# A nanobody against a CMP/dCMP-type deaminase domain-containing protein

Target sequence: MNLTKKQIETLKKLMINSAKKGNLANSGMVIGGGRIIATSESLVVTNHNATDHSERMLVEKVCKKYQSHYTPDLTMVTVCQPCLMCLSACSQAGYNKIAYIIPAQKYVDKIPWMSDNTKINVGKTAKTMTDPIEFVQLPQYETEFSKVFEKVMIHHLTK

Starting nanobody: QVQLVESGGGLVQPGGSLRLSCAASGFDFSSYLLNWYRQVPGQGLEWVTSIFSEVAYFYADSVKGRFTVSRDNPKSTVSLQMNSLKPEDTGVYYCMAYNFFGGLVEHWGQGTQVTVSS

The site on this deaminase-domain protein is formed by two helical stretches, K12 to K21 and K147 to H155, with loop residues G22, T158 and K159 at the edges. Its hydrophobic residues, I16, A19, V148, V152 and I154, lie among many lysines, which offer both a positive charge and a long carbon chain to pack against.

In the starting nanobody, CDR1 and CDR2 meet the target around K20, CDR3 reaches across both helical stretches, and framework W47 lies against target I154, H155 and T158. Numbering runs sequentially along each chain and follows no antibody scheme.

All structures and changes in binding described here are computed predictions, untested by experiment. Each step mutates the running best nanobody and is compared with it.

## The aromatic residues over target I16

Step 1, S30Y/F52I, makes the nanobody far less likely to bind, by the model. Beforehand, the S30 backbone hydrogen-bonds to target K20, and F52 covers target I16, A19 and K20. The variant has no reliable pose. A branched isoleucine may cover that patch poorly, or the tyrosine may crowd CDR1.

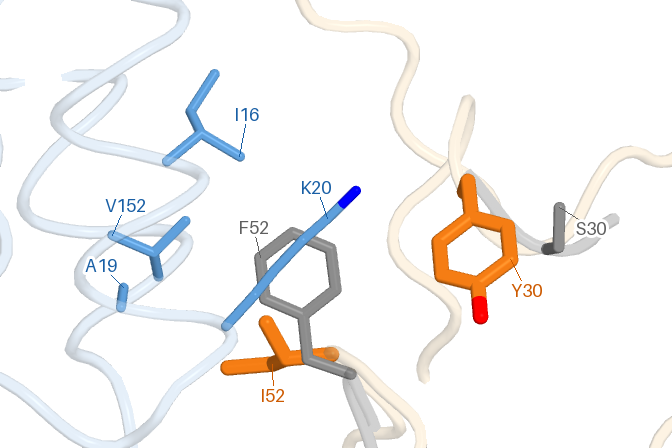
F52I and S30Y beside target I16, A19, K20 and V152, with old side chains in gray, new ones in orange and target residues in blue. Throughout, dashed lines are the polar contacts of just the one model drawn; the text goes by what most predictions agree on, which may be fewer bonds.

Step 2 tries S30A/S53Q/F100D, and the predicted chance of binding falls sharply. S30 and S53 both hydrogen-bond to target K20 in the parent, while F100 packs against target I16, V148, K151 and V152. The model cannot place the variant with confidence. Burying aspartate on that largely nonpolar surface is a plausible cost, though the serine changes may contribute.

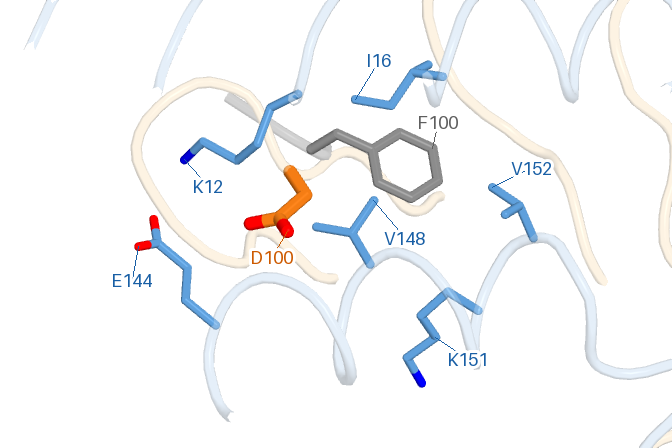
F100D, with the variant laid onto the earlier pose, near target K12, I16, V148, K151 and V152.

With F52I/Y98W, step 3 is also much less likely to bind in the model. It replaces the F52 ring and enlarges Y98, which rests against target K151, and no dependable pose results. Sharing F52I with step 1 casts suspicion on isoleucine here, although neither step tests it alone.

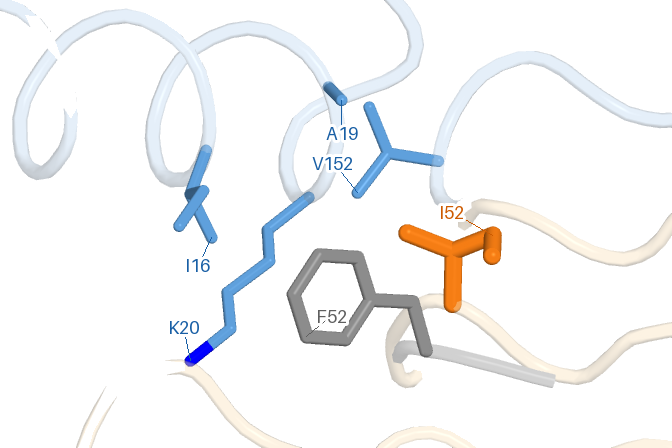
F52I against target I16, A19, K20 and V152.

Step 4 combines F52Y/F100Q, which the model rates far less likely to bind. Both phenylalanines that touch target I16 become more polar, one gaining a hydroxyl and the other giving way to an amide. With the pose uncertain, contacts cannot show which change is responsible.

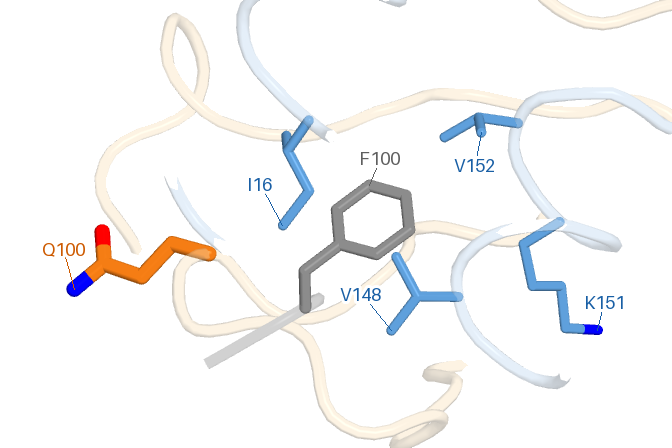
F100Q, overlaid on the earlier design's pose, with target I16, V148, K151 and V152.

## Around target K151 and I154

In step 5, L33D/V55L greatly lowers the modelled likelihood of binding. L33 originally packs against target K151, and V55 against target K21. Aspartate might seem a natural partner for lysine, but no convincing complex emerges. Position 33 may need nonpolar contact more than an opposite charge.

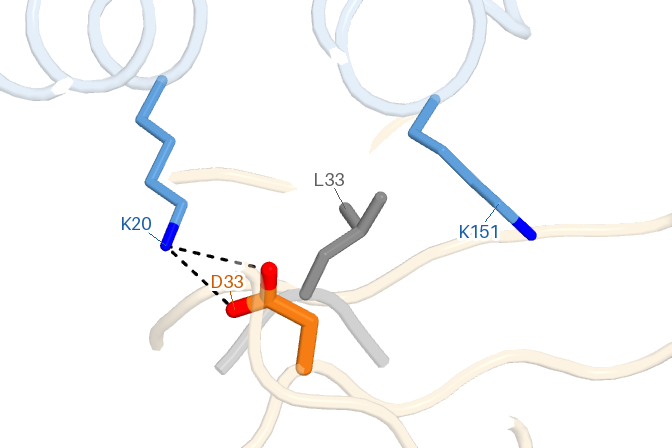
L33D beside target K20 and K151.

Step 6 introduces S53D/Y98E, and binding becomes far less likely by prediction. The acids replace a serine that hydrogen-bonds to the target K20 backbone and a ring that lies along target K151. The variant finds no settled orientation, suggesting that charge complementarity does not make up for these particular interactions.

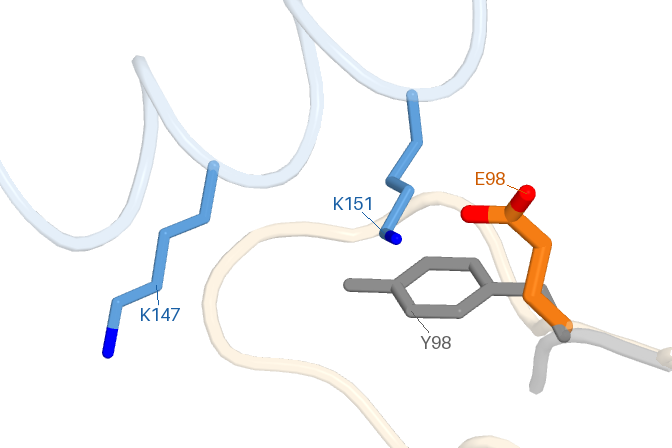
Y98E near target K147 and K151, with the variant superposed on the earlier pose.

The S50D/F100L variant of step 7 is less likely to bind, according to the model. S50 only grazes target I154, so the aspartate brings charge close to a hydrophobic residue, while leucine keeps position 100 nonpolar but changes its shape. Again the placement is unreliable, and the two effects cannot be separated.

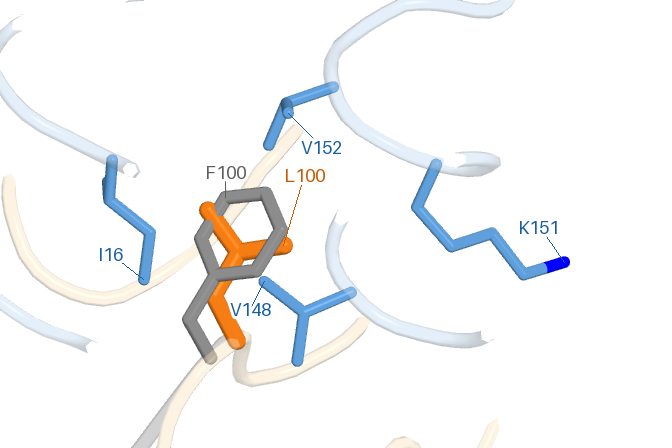
F100L with target I16, V148, K151 and V152.

For step 8, L33R/S50T/F58Y, the model makes binding much less likely. The mutations alter the residues next to target K151, I154 and H155, respectively, and yield no trustworthy pose. Arginine among the target's lysines is the most obvious suspect, since the other changes are mild. The starting nanobody is still the running best.

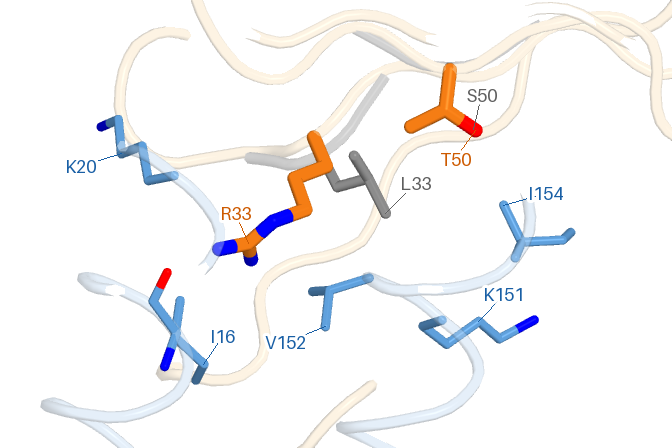
L33R and S50T, placed on the earlier design's pose, near target I16, K20, K151, V152 and I154.

## The flanks at target H155 and K147

Step 9, S53A/F58M, comes out less likely to bind in the prediction. M58 still packs against target H155, but alanine cannot make the side-chain hydrogen bond that S53 offered the target K20 backbone. The S30 bond to K20 also goes, as do the F52 contact with target A19 and the V55 contact with target K21. CDR3 picks up target K12 and E144, which apparently does not compensate for the loosening around K20.

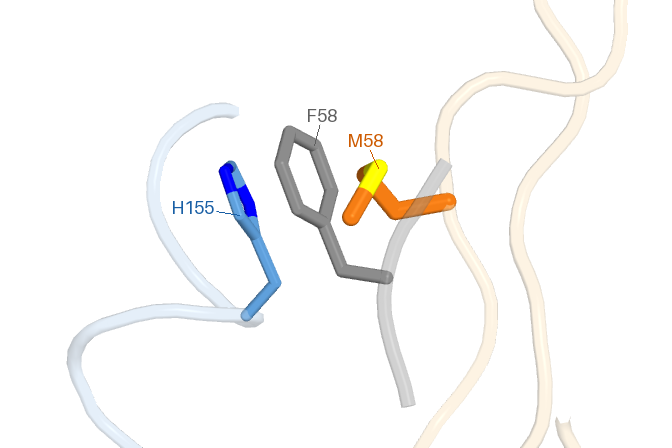
F58M next to target H155.

Step 10 makes F58Y/L104D, and by the model the nanobody is far more likely to bind. Y58 packs against target H155 as phenylalanine did. D104 keeps the leucine's contact with target K147 and adds a salt bridge to it. That charge pair is the most visible explanation, although the tyrosine may help too. Both mutations pass into the new running best.

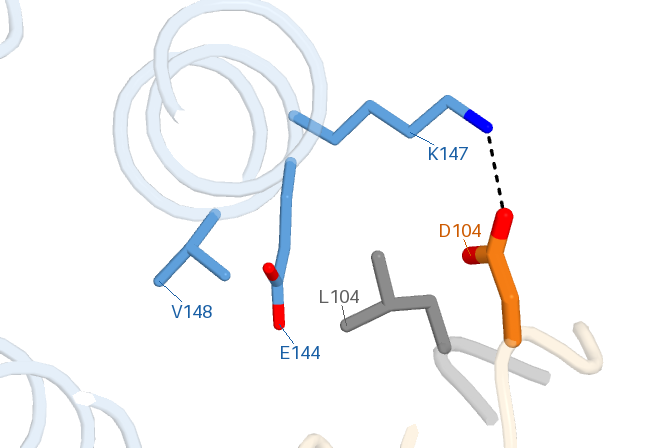
L104D with target E144, K147 and V148.

## The surface between target K20 and V152

After step 11, F52M/F101L, the predicted likelihood of binding drops. In the running best, F52 touches target I16, A19, K20 and V152, and methionine keeps all but I16. L101 makes no lasting contact, whereas F101 covered target K13 and I16. F100 also slips from target V148 and K151 toward K20, and S30 loses its hydrogen bond. The rings seem to hold this surface better than flexible or smaller replacements.

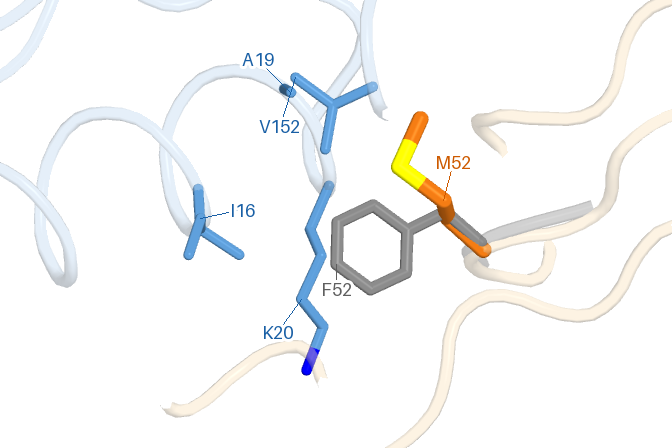
F52M among target I16, A19, K20 and V152.

Step 12 pairs F52Y/F100A, giving a design that is more likely to bind by the model. Y52 leaves target I16 but keeps A19, K20 and V152, and it gains a hydrogen bond to the V152 backbone. A100 packs against target K12, I16 and V148, giving up the phenylalanine's contacts with K151 and V152 and its backbone bond to K12. L33 shifts from target K151 onto I16, K20 and V152, perhaps using the vacated space.

The gain comes despite the loss of the D104 salt bridge and of the A56 contact with target K20. F52Y also appeared in step 4, so its value may depend on its partner at position 100 or on the mutations adopted since. F52Y/F100A is carried forward.

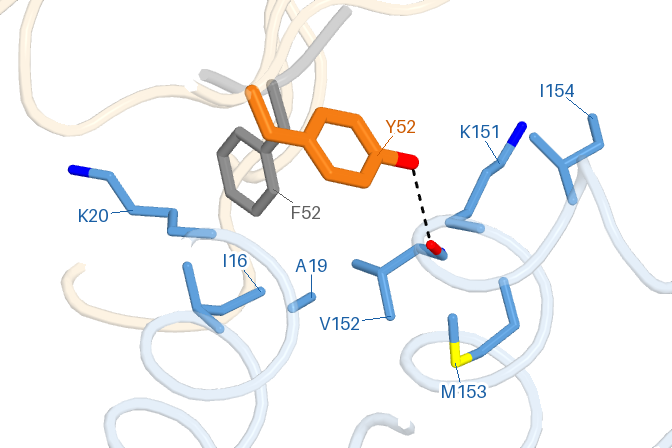
F52Y with target I16, A19, K20, K151, V152 and I154.

With L33F/V55A in step 13, the model finds binding less likely. F33 keeps the leucine's contacts and adds target A19, but Y52 loses A19 and K20 while gaining a hydrogen bond to the target K151 backbone. Y98 loses target I16, and A55 only brushes target K21 and G22, where valine packed against K21. The new ring may be displacing its neighbours more than adding to them.

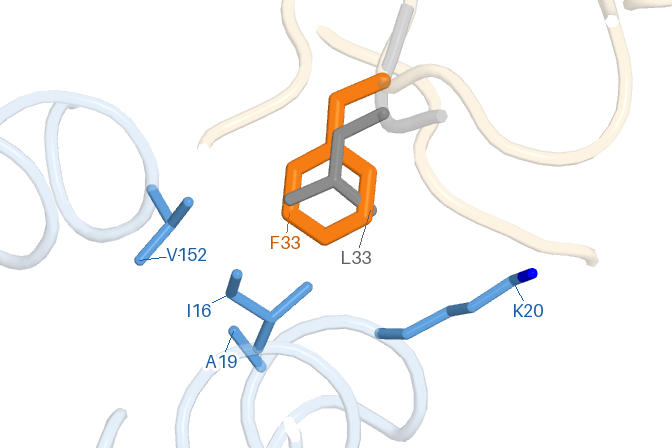
L33F against target I16, A19, K20 and V152.

## CDR3 and its neighbours along target K151

Step 14, L33F/G103V, leaves the nanobody less likely to bind in the model. F33 touches target I16, K20 and V152, just as leucine did. Unlike the glycine it replaces, V103 engages the target, packing against I16 and forming a backbone hydrogen bond to K151, and E106 also gains contact with K151. However, Y52 again loses target A19 and K20, and framework Y37 loses target I154. These losses may outweigh the additions.

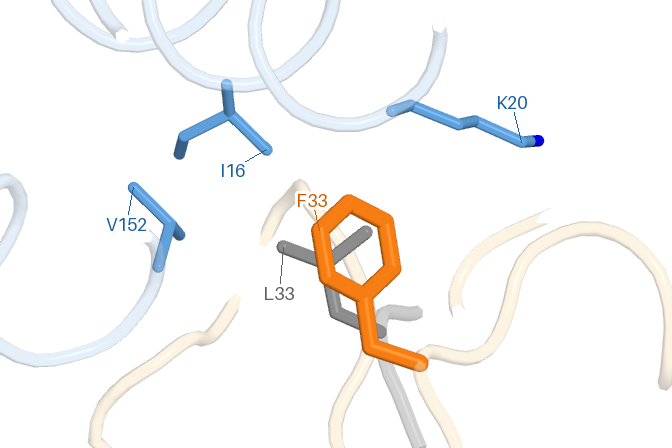
L33F beside target I16, K20 and V152.

Step 15 applies Y52F/V55A/G103V, and binding is predicted to be less likely. F52 regains target I16 but gives up packing and hydrogen bonding with V152. A55 still touches target K21, and V103 makes no consistent contact. The result fits a useful role for the Y52 hydroxyl without isolating it.

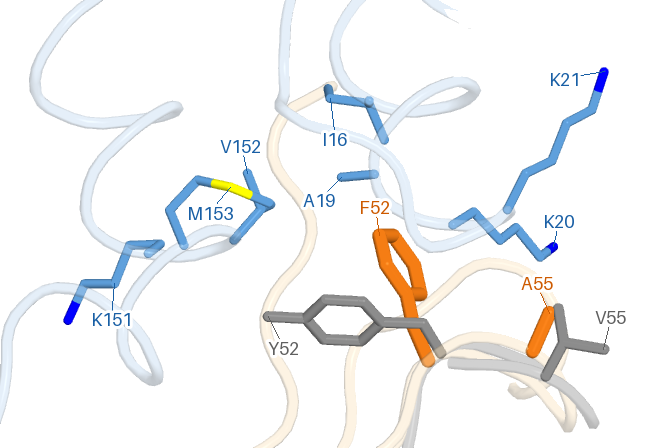
Y52F and V55A near target I16, A19, K20, K21 and V152.

In step 16, S30D/L33Q/F101I makes binding far less likely, as modelled. D30 preserves the backbone hydrogen bond to target K20, and I101 still packs against target K13 and I16. Q33 trades the leucine's packing on target I16, K20 and V152 for a hydrogen bond to the K151 backbone, while Y98 and A100 both lose I16. The probable cost is this thinning of hydrophobic contact at the centre.

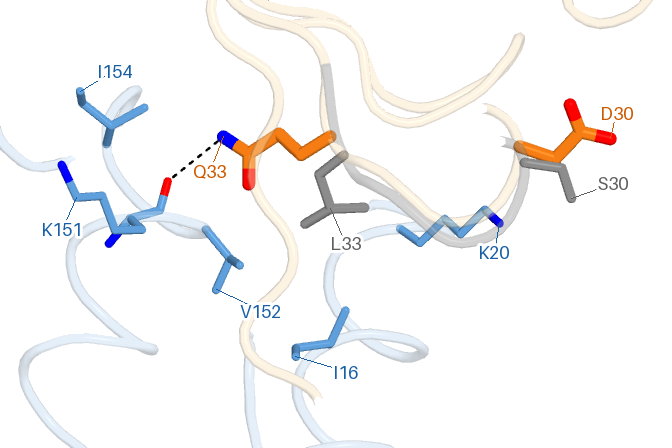
L33Q and S30D with target I16, K20, K151, V152 and I154.

Step 17 brings L33F/G102N/G103V, which the model judges more likely to bind. F33 packs against target K20 and V152 but leaves I16. N102 has no stable contact and loses the glycine's backbone bond to target E9. V103 now lies against target K147, V148 and K151, with a backbone hydrogen bond to K151. Y98 bonds to the K151 backbone, E106 packs against that lysine, and the D104 salt bridge to K147 returns. The Y37 and Y52 losses seen in step 14 recur.

This variant differs from step 14 only by G102N, so the asparagine makes the difference in this background. It presumably acts indirectly, by favouring a CDR3 shape that seats V103 and D104 on the helix. All three mutations are kept.

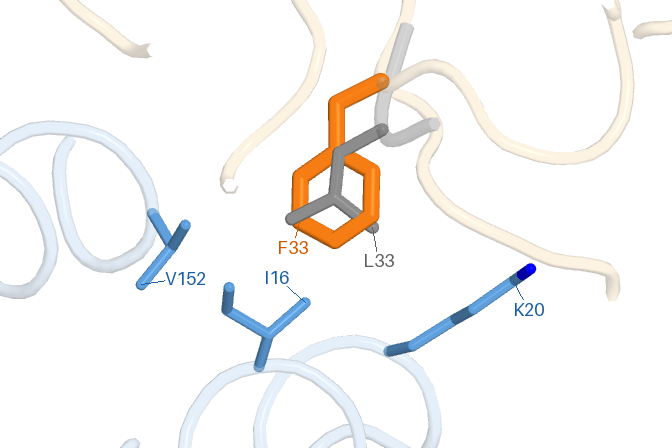
L33F with target I16, K20 and V152.

## What the target asks of a binder

The best design overall is that of step 17, carrying L33F/F52Y/F58Y/F100A/G102N/G103V/L104D. By the model it is far more likely to bind than the starting nanobody, and its interface is predicted with confidence.

Final nanobody: QVQLVESGGGLVQPGGSLRLSCAASGFDFSSYFLNWYRQVPGQGLEWVTSIYSEVAYYYADSVKGRFTVSRDNPKSTVSLQMNSLKPEDTGVYYCMAYNAFNVDVEHWGQGTQVTVSS

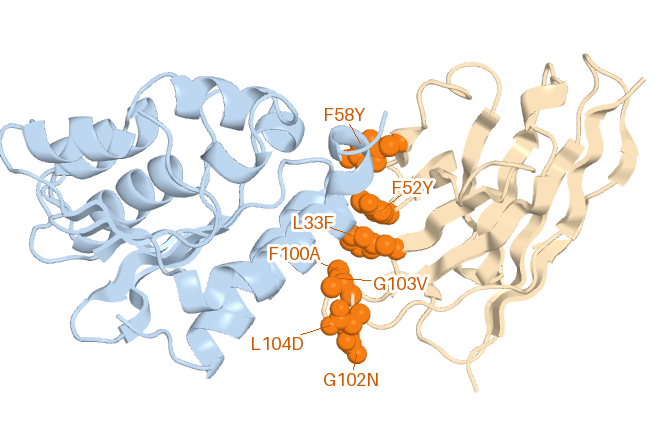
The whole final complex, with the target in pale blue, the binder in pale orange and side chains that differ from the start as orange spheres.

The predictions favor a hydrophobic centre with well-placed hydrogen bonds. On the binder, position 33 suits leucine or, alongside the CDR3 changes, phenylalanine. Position 52 suits an aromatic ring, with tyrosine able to bond to the target V152 backbone. Alanine serves at position 100 in company with Y52, while F101 covers target K13 and I16.

Around that centre, the favored designs keep S30 and S53 bonded to target K20, V55 against K21, and the rings of W47 and Y58 against H155. Along the K147 to K151 stretch of the target, they use Y98, a valine at 103 supported by N102, and the acids D104 and E106, paired with K147 and K151 respectively.

The predictions argue against adding acids simply because the site is rich in lysine. Variants with a charged or amide side chain at binder position 33 or 100, an acid at 50, 53 or 98, or a non-aromatic residue at 52 or 101 all fare worse, although each carries other mutations too. Positions 33, 52, 100, 102 and 103 are best judged together, since the modelled value of a side chain there appears to depend on its neighbours.